The starting design is an antibody Fv whose heavy-chain and light-chain loops sit against a largely helical face of a putative toxin-antitoxin system toxin component of the PIN family, from unclassified Elusimicrobiota. Every structure and effect described here is a model's prediction, and none has been checked by experiment.

Target sequence: MVRVVLDTNVFISMLLKSRNCLKIRETFLNNLFEVIISPNLMREFLLTVRKEKFKDIFSRREIENLIELINTDMALIIPEEKISICRDSADNIILECAAAGKADFIVTGDNDLLALKSFRKIRIITPINFLKIL

Starting design: VH: QVQLQQPGAELVRPGASVKLSCKASGYNSSFLYLNWFKQRPDQGLEWIGRINPFLLLIHYNQKFKDKAILTVDRSSSTAYMQLSSLTSEDSAVYYCTRFYLRSGSNQAVTYWGQGTSVTVSS VL: DVVMTQTPLSLPVSLGDQASISCRSSQTLLDGFSVTYLHWYLQKPGQSPKLLIYKASFLASGVPDRFSGSGSGTDFTLKISRVEAEDLGVYFCSQQNIPSVTFGGGTKLEIK

In silico complex, binder last:
Amino acid sequence: MVRVVLDTNVFISMLLKSRNCLKIRETFLNNLFEVIISPNLMREFLLTVRKEKFKDIFSRREIENLIELINTDMALIIPEEKISICRDSADNIILECAAAGKADFIVTGDNDLLALKSFRKIRIITPINFLKIL
Amino acid sequence: QVQLQQPGAELVRPGASVKLSCKASGYNSSFLYLNWFKQRPDQGLEWIGRINPFLLLIHYNQKFKDKAILTVDRSSSTAYMQLSSLTSEDSAVYYCTRFYLRSGSNQAVTYWGQGTSVTVSS
Amino acid sequence: DVVMTQTPLSLPVSLGDQASISCRSSQTLLDGFSVTYLHWYLQKPGQSPKLLIYKASFLASGVPDRFSGSGSGTDFTLKISRVEAEDLGVYFCSQQNIPSVTFGGGTKLEIK
């Protein structure tokens, strides 16, 4: 089973009903890959959905349904290794989760992460490129 | 994997309170996203509530909102349920559970404690 | 509250028989992400419940393929193709699609 870390912005794009990110969710629900999540990555998602620019855009029920999916359907990993390769601490949280969870892929639109191309044999790809390899 | 340990039995008096513990051990034991259930003899399971300490969310079954208080102590990997104003109707086995239900995954499991038998006697 | 109704309450069988248990919810269990959180458990005497089927049709870890689940919306079925002695006990369906969790009343699978 392919193991994947989804960047926080992939979850936000699911709530914004982006076509590619809804397709990723559909493919996940059909068992084509496994999602790895960490407490720090969950907290980053929660902070992001509460930002002023998203105020009143997402319904409470939509957020709660996605949180339920995360809590029951995704594999929780608690990283113990600190990684400080990236200047942005949010990007290092993604790398820590992926390394601890032995991910095959990191799915992100973040150019700083994408510029790495890979990390410890973990491939870093865009949502659209991830869909092409499924 | 996760193990959830509960004390086997509690004997309590009517009108008192009891605090039931659920200690997690194993991989990811500090993640205390847990549900609590009540089961009376020869009856089905009743959901009491659910706690998610990372999201600061607690949901109670309306039937139990004035009966149960759910808390966690992450430093000891222990969840608690306090039951108050005990009556004979509260005599039951109480379970804590951790659900992990990935779609179509061969790793879908629920972790159940052994249950705590609470007996309320005069 | 979502009410879960199981039938039958008792199901006497001979070993090797096929068994079928029905579970009906008072509301549709399909959420906004098209996930159906309908689960089946087996509880043997003196034990905690064990997950058999999750999300209506998926086998839990270590569950033999003689168990199958089907259904959608409000009507769900658990089937056992060939009952073995280890399958005896009380079966529960459960819903988890609405903030609450509710269980059916149980079905006791027992020898005739």
């Amino acid at each position: 089973m392919v193991r994947v870390v989804l960047d926080t912005n992939v979850f936000i794009s699911m709530l914004l009903k982006s076509r590619n990110c809804l397709k990723i969710r559909e493919t996940f629900l059909n068992n084509l890959f496994e999602v790895i999540i960490s407490p720090n990555l969950m907290r980053e998602f929660l902070l992001t959905v509460r930002k002023e620019k998203f105020k009143d855009i997402f319904s409470r029920r939509e957020i709660e349904n996605l949180i339920e999916l995360i809590n029951t359907d995704m594999a929780l990993i608690i990283p113990e290794e600190k990684i400080s390769i990236c200047r942005d601490s949010a990007d290092n949280i993604i790398l820590e989760c992926a390394a601890a969870g032995k991910a095959d892929f990191i799915v992100t639109g973040d150019n700083d992460l994408l510029a790495l191309k890979s990390f410890r044999k973990i491939r870093i790809i865009t949502p659209i490129n991830f869909l092409k390899i499924l | 994997q996760v193990q959830l340990q509960q004390p086997g039995a509690e004997l309590v008096r009517p009108g008192a309170s009891v605090k039931l513990s659920c200690k997690a051990s194993g991989y990811n034991s500090s993640f205390l996203y847990l549900n609590w259930f009540k089961q009376r003899p020869d009856q089905g399971l009743e959901w009491i509530g659910r706690i998610n300490p990372f999201l600061l969310l607690i949901h109670y079954n309306q039937k139990f909102k004035d009966k149960a208080i759910l808390t966690v102590d992450r430093s000891s990997s222990t969840a608690y349920m306090q039951l108050s104003s005990l009556t004979s109707e509260d005599s039951a086995v109480y379970y804590c559970t951790r659900f992990y239900l990935r779609s179509g995954s061969n790793q879908a499991v629920t972790y159940w404690g052994q249950g705590t038998s609470v007996t309320v006697s005069s | 509250d979502v009410v879960m109704t199981q039938t039958p309450l008792s199901l006497p069988v001979s070993l090797g028989d096929q068994a079928s248990i029905s579970c009906r919810s008072s509301q549709t269990l399909l959420d906004g992400f098209s996930v159906t959180y309908l689960h089946w458990y087996l509880q043997k005497p003196g034990q905690s419940p064990k997950l058999l089927i999750y999300k209506a049709s998926f086998l839990a870890s270590g569950v033999p393929d003689r168990f199958s689940g089907s259904g959608s919306g409000t009507d769900f079925t658990l089937k056992i193709s060939r009952v073995e002695a280890e399958d005896l006990g009380v079966y529960f369906c459960s819903q988890q699609n609405i903030p609450s969790v509710t269980f059916g009343g149980g079905t006791k699978l027992e020898i005739k």

Residues are numbered sequentially along each chain. In CDR-H2, heavy-chain F54 and L55 cover the target's P39, M42 and L46, while heavy-chain N52 hydrogen-bonds to target N71. CDR-H3 reaches target N31, E34, T72 and D73. Light-chain F33 lies against target R25, N65 and L66, and light-chain K55 forms a salt bridge with target D73.

What happens with heavy-chain N52F, in CDR-H2?

Prediction: The modelled interaction gets far stronger. The asparagine's hydrogen bond to target N71 gives way to a ring resting on target M42, L46 and I67, a nonpolar patch on the helices. The pose shifts, and heavy-chain F31 now reaches target M42 and R43. Burying that patch probably repays the lost bond, and this mutant becomes the running best.

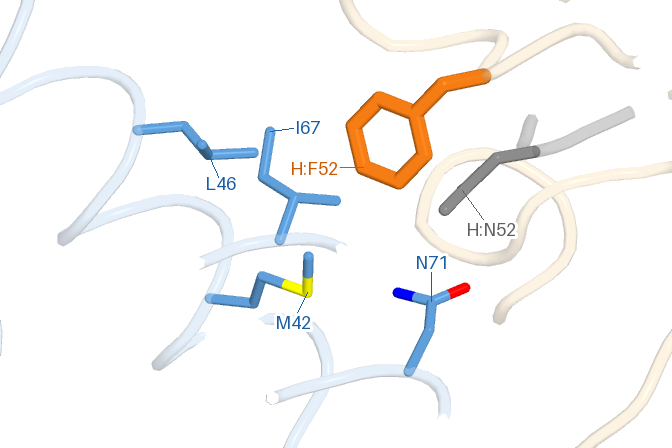
Heavy-chain N52F beside target M42, L46, I67 and N71, with the old side chain gray, the new one orange and target residues blue. Throughout, dashed lines are the polar contacts of just the one model drawn; a bond that most other predictions lack is treated as absent in the text.

How does heavy-chain F99D, in CDR-H3, compare?

Prediction: It ranks far worse and is dropped. The phenylalanine lay against target T72, whereas the aspartate mutant cannot be placed on the target with confidence. A charge may be costly to bury here, though without a reliable structure that explanation is tentative.

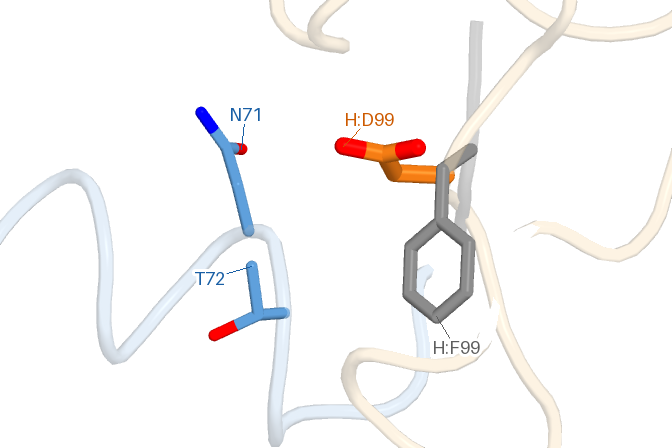
Heavy-chain F99D with target N71 and T72.

Does heavy-chain L57I, in CDR-H2, make a difference?

Prediction: Predicted binding is about the same. Leucine and isoleucine are equal in size and both lean on target E64, so moving the branch point seems to matter little. The running best keeps leucine.

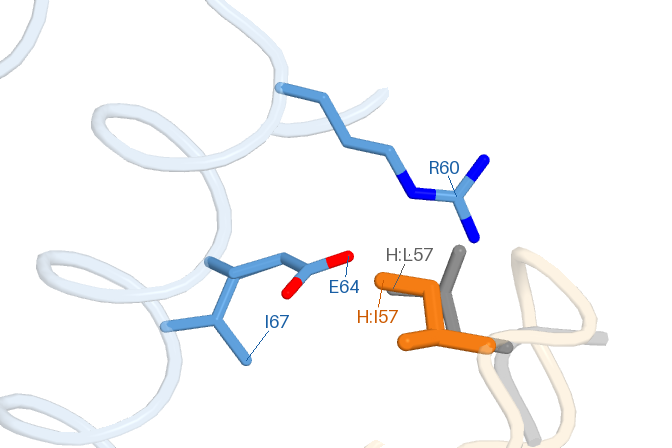
Heavy-chain L57I near target R60, E64 and I67.

What about heavy-chain F54V, in the same loop?

Prediction: This is a far poorer predicted binder, and it is set aside. The ring spanned target R43, L46 and L47 along one helix, and with valine no dependable pose emerges. Valine is also nonpolar, but probably too short to cover that surface.

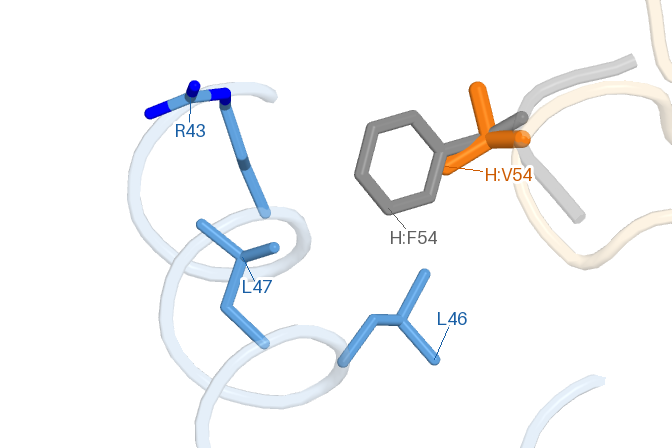
Heavy-chain F54V laid onto the earlier design's pose, with target R43, L46 and L47.

Where does light-chain F33M, in CDR-L1, leave the design?

Prediction: It scores level with the running best, which stays unchanged. Methionine keeps the ring's contacts with target R25, N65 and L66, loses target L69, and hydrogen-bonds to R25 through its backbone. A long, flexible side chain apparently stands in adequately for phenylalanine.

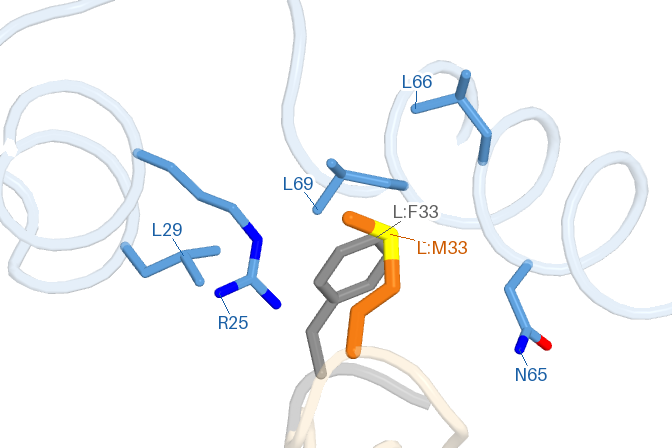
Light-chain F33M among target R25, L29, N65, L66 and L69.

What comes of pairing heavy-chain R102P, in CDR-H3, with light-chain Y37R, in CDR-L1?

Prediction: The pair ranks better, and both edits are carried forward. Heavy-chain R102 only grazed target A75 in the running best, while proline settles against it and may stiffen the loop. Light-chain Y37 touched and hydrogen-bonded to target T72 and D73; arginine instead forms a salt bridge with D73, matching its negative charge. Either edit, or both, could account for the gain.

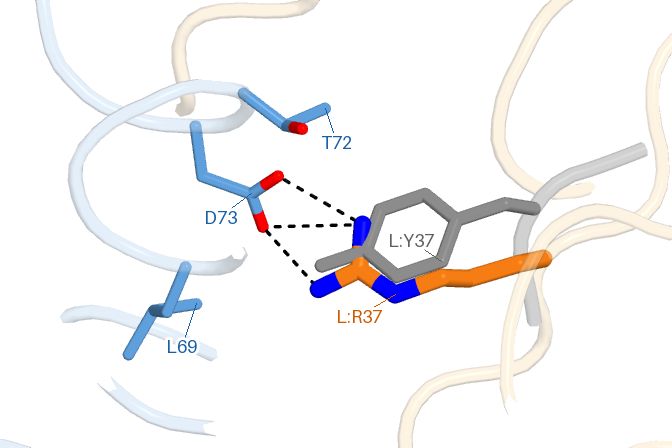
Light-chain Y37R with target L69, T72 and D73.

How do heavy-chain F52Y and S105K, in CDR-H2 and CDR-H3, fare together?

Prediction: Predicted binding is far weaker, so neither is kept. Tyrosine stays on target I67 but leaves M42 and L46, touching N71 and hydrogen-bonding to E68 as the pose shifts. Heavy-chain S105 brushed target E34, and lysine finds no lasting partner. The hydroxyl may draw the ring off its nonpolar patch, although the lysine's share of the loss is unknown.

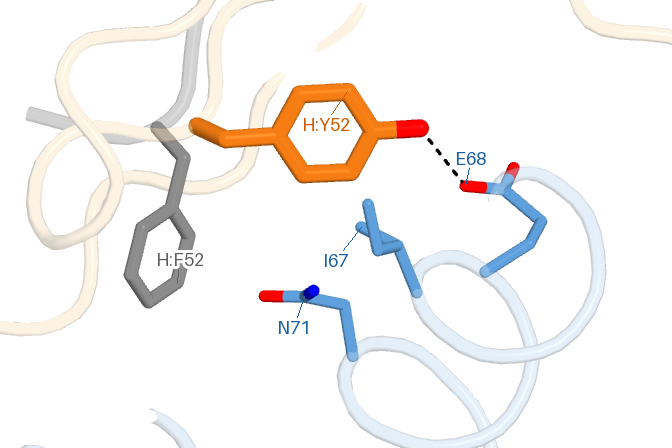
Heavy-chain F52Y with target I67, E68 and N71, the old binder laid onto the new pose.

Next, what do heavy-chain Y100P, in CDR-H3, and light-chain V35E, in CDR-L1, do?

Prediction: The mutant scores below the running best and is discarded. Tyrosine lay on target A75 and L76 and hydrogen-bonded to the L76 backbone; proline merely skims target N71 and T72. Heavy-chain L101 also loses its backbone bond to target T72. Meanwhile, light-chain V35 covered target L29, but glutamate ends up near the similarly charged target D73. A distorted loop and charge repulsion are both plausible causes.

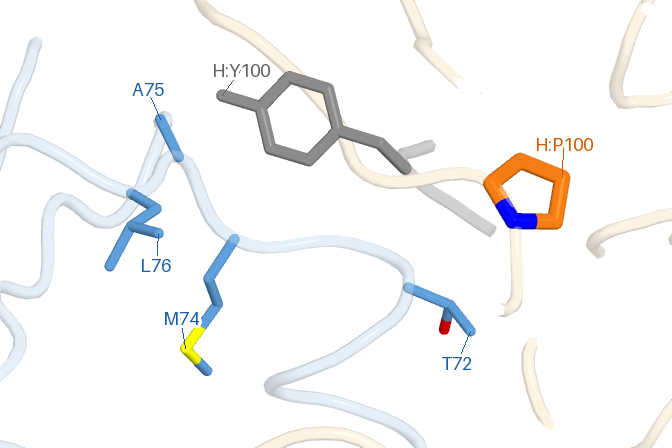
Heavy-chain Y100P beside target T72, M74, A75 and L76.

Suppose the edits are heavy-chain L32T, in CDR-H1, and light-chain F33L: what follows?

Prediction: The modelled interaction gets weaker, and the running best stands. Heavy-chain position 32 hardly meets target N71 with either residue. The light-chain ring reached target R25, L29, N65 and L69, of which leucine keeps only L69. Leucine may lack the reach of phenylalanine or methionine, but the threonine could also contribute.

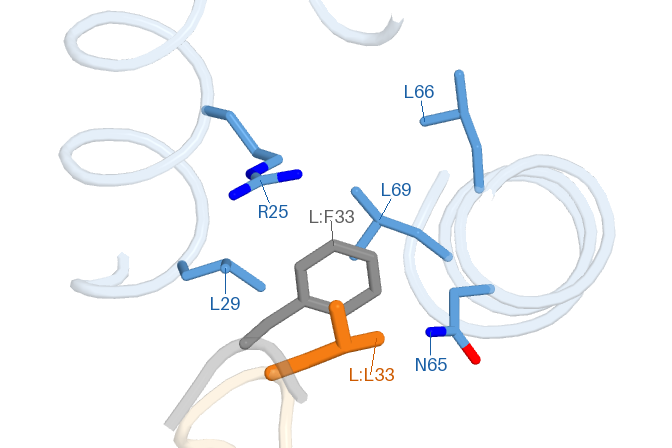
Light-chain F33L with target R25, L29, N65, L66 and L69.

What is the effect of heavy-chain L57T, in CDR-H2, with heavy-chain S103D, in CDR-H3?

Prediction: They rank far worse and go no further. Threonine has only glancing contact with target R60 and E64, where leucine rested on E64. Serine touched target F28 and made a backbone-to-backbone hydrogen bond with target D73; aspartate gives up both and lies against target I77. An added acid may disfavor the loop's position beside D73, though the two edits cannot be separated.

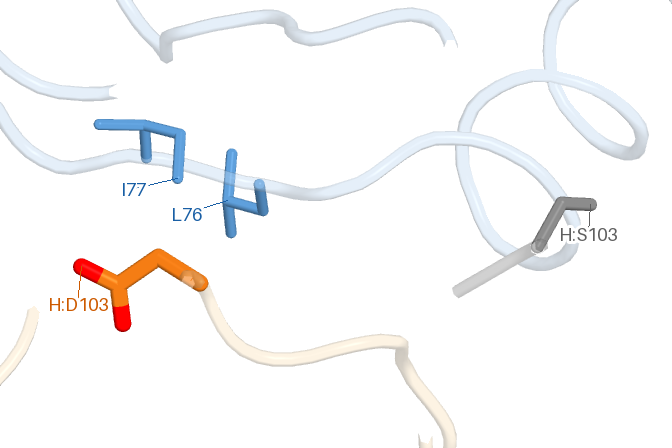
Heavy-chain S103D near target L76 and I77, the old binder laid onto the new pose.

And heavy-chain G104P, in CDR-H3, combined with light-chain F33Y?

Prediction: This mutant is a better predicted binder and becomes the running best. Glycine offered a backbone hydrogen bond to target N31, whereas proline fits against target R3, I36 and A75, reaching the strands. Light-chain tyrosine touches the same target residues as phenylalanine did: R25, L29, N65 and L69. The proline shows the clearer change, adding nonpolar surface and perhaps rigidity, but that does not establish which edit deserves the credit.

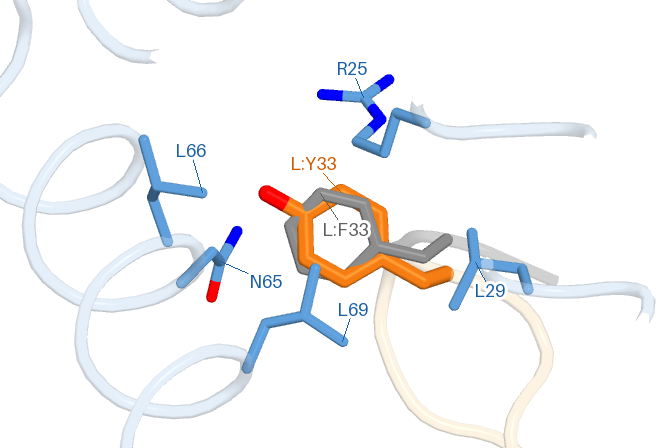
Light-chain F33Y against target R25, L29, N65, L66 and L69.

How does the design respond to heavy-chain Y27L, in CDR-H1, plus light-chain R37S?

Prediction: Predicted binding is weaker, and both edits are left behind. Leucine retains the tyrosine's contact with target I78 but not with P39. Serine makes no steady contact, forfeiting the arginine's hydrogen bond to target T72 and salt bridge with D73. Both replacements are smaller, and their shorter reach probably explains the decline.

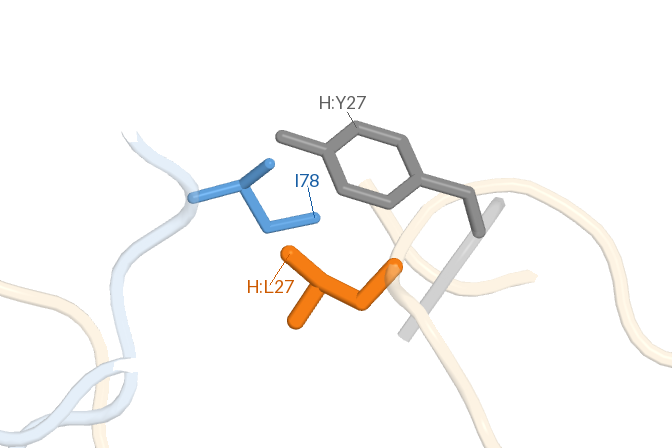
Heavy-chain Y27L beside target I78, the old binder laid onto the new pose.

What if heavy-chain Y33F, in CDR-H1, is made together with light-chain Y33F?

Prediction: The mutant scores far below the running best, so both tyrosines stay. The heavy-chain ring keeps target I67 and its backbone bond to N71, and adds packing against E68 and N71. The light-chain contacts are unchanged. Elsewhere, heavy-chain L55 leaves target L46, and backbone bonds from heavy-chain I58 to target R60 and heavy-chain L101 to target L76 disappear. The contacts at the edited positions do not explain so large a drop.

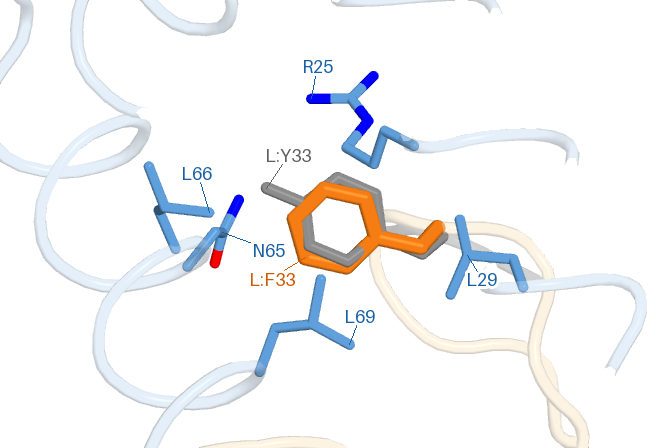
Light-chain Y33F with target R25, L29, N65, L66 and L69.

What does heavy-chain L57I do in the present running best?

Prediction: The ranking hardly moves, and leucine is retained. Here leucine only brushes target R60, E64 and I67, while isoleucine sits on E64. That gain may be offset as heavy-chain I58 loses its bond to target R60 and heavy-chain H59 its packing against target E64.

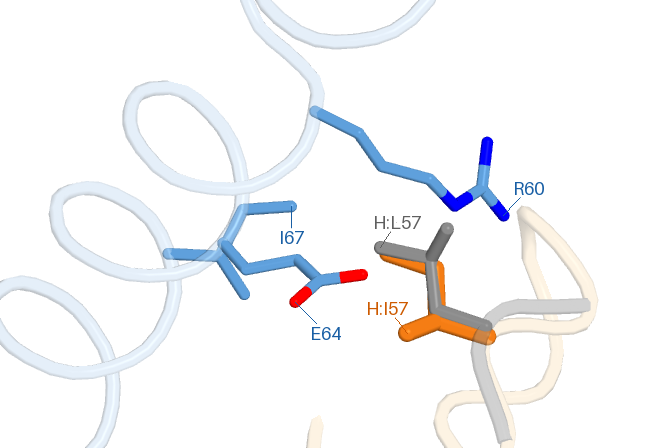
Heavy-chain L57I alongside target R60, E64 and I67.

Where do heavy-chain F99L and Y100M, neighbors in CDR-H3, land?

Prediction: The modelled interaction is essentially unchanged, and the edits are not adopted. Leucine loses the phenylalanine's contact with target T72. Methionine takes up that contact, replacing a tyrosine that by now scarcely met target N71 and L76, and heavy-chain P102 gains target N71, T72 and D73. The loop seems able to redistribute its packing, which suggests that F99D suffered from more than the loss of a ring.

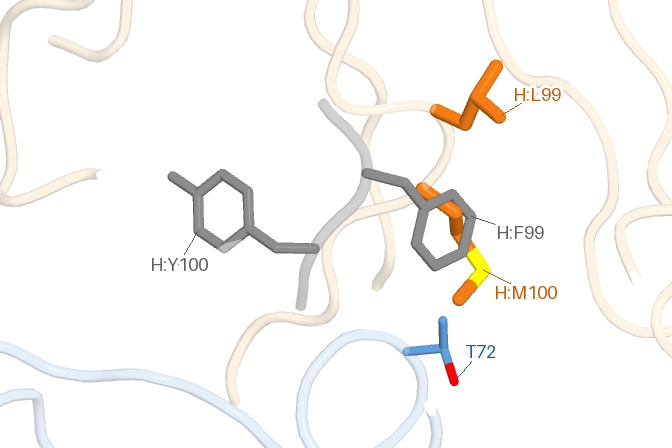
Heavy-chain Y100M and F99L with target T72, the old binder laid onto the new pose.

The best design overall carries heavy-chain N52F, R102P and G104P with light-chain F33Y and Y37R. It ranks far better than the start, and its interface is predicted with confidence.

Final design: VH: QVQLQQPGAELVRPGASVKLSCKASGYNSSFLYLNWFKQRPDQGLEWIGRIFPFLLLIHYNQKFKDKAILTVDRSSSTAYMQLSSLTSEDSAVYYCTRFYLPSPSNQAVTYWGQGTSVTVSS VL: DVVMTQTPLSLPVSLGDQASISCRSSQTLLDGYSVTRLHWYLQKPGQSPKLLIYKASFLASGVPDRFSGSGSGTDFTLKISRVEAEDLGVYFCSQQNIPSVTFGGGTKLEIK

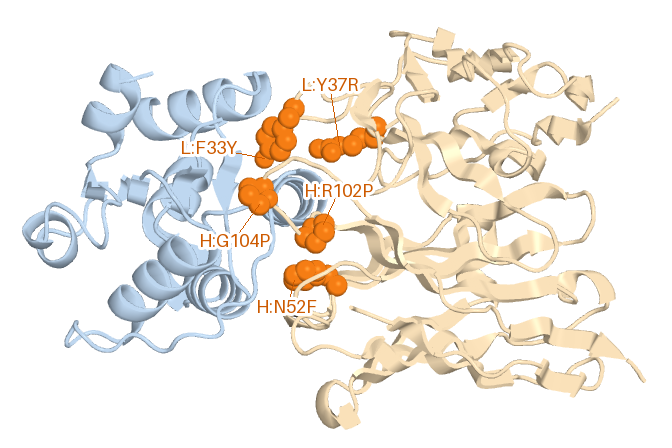
The whole final complex, with the target pale blue, the binder pale orange and side chains that differ from the start as orange spheres.

What, then, does this target want from a binder? The predictions favor large nonpolar rings over its M42, L46, L47 and I67, and single edits support phenylalanine at both heavy-chain 52 and 54. They also favor positive charge facing target D73, supplied by light-chain R37 and K55, and a long or aromatic light-chain 33 spanning target R25 to L69. In CDR-H3 the favored design has prolines at heavy-chain 102 and 104, with L101 bonded to the target's L76 backbone. The support for those prolines and for light-chain R37 and Y33 comes from paired edits.

Heavy-chain 57 accepts leucine or isoleucine, and heavy-chain 99 and 100 tolerate leucine and methionine together. The predictions argue against shrinking heavy-chain F54 to valine or putting aspartate at heavy-chain 99. Less certainly, since the edits came in pairs, they disfavor acids near target D73, tyrosine at heavy-chain 52, proline at heavy-chain 100, shorter side chains at heavy-chain 27 and light-chain 37, and removing the hydroxyls from heavy-chain Y33 and light-chain Y33 at once.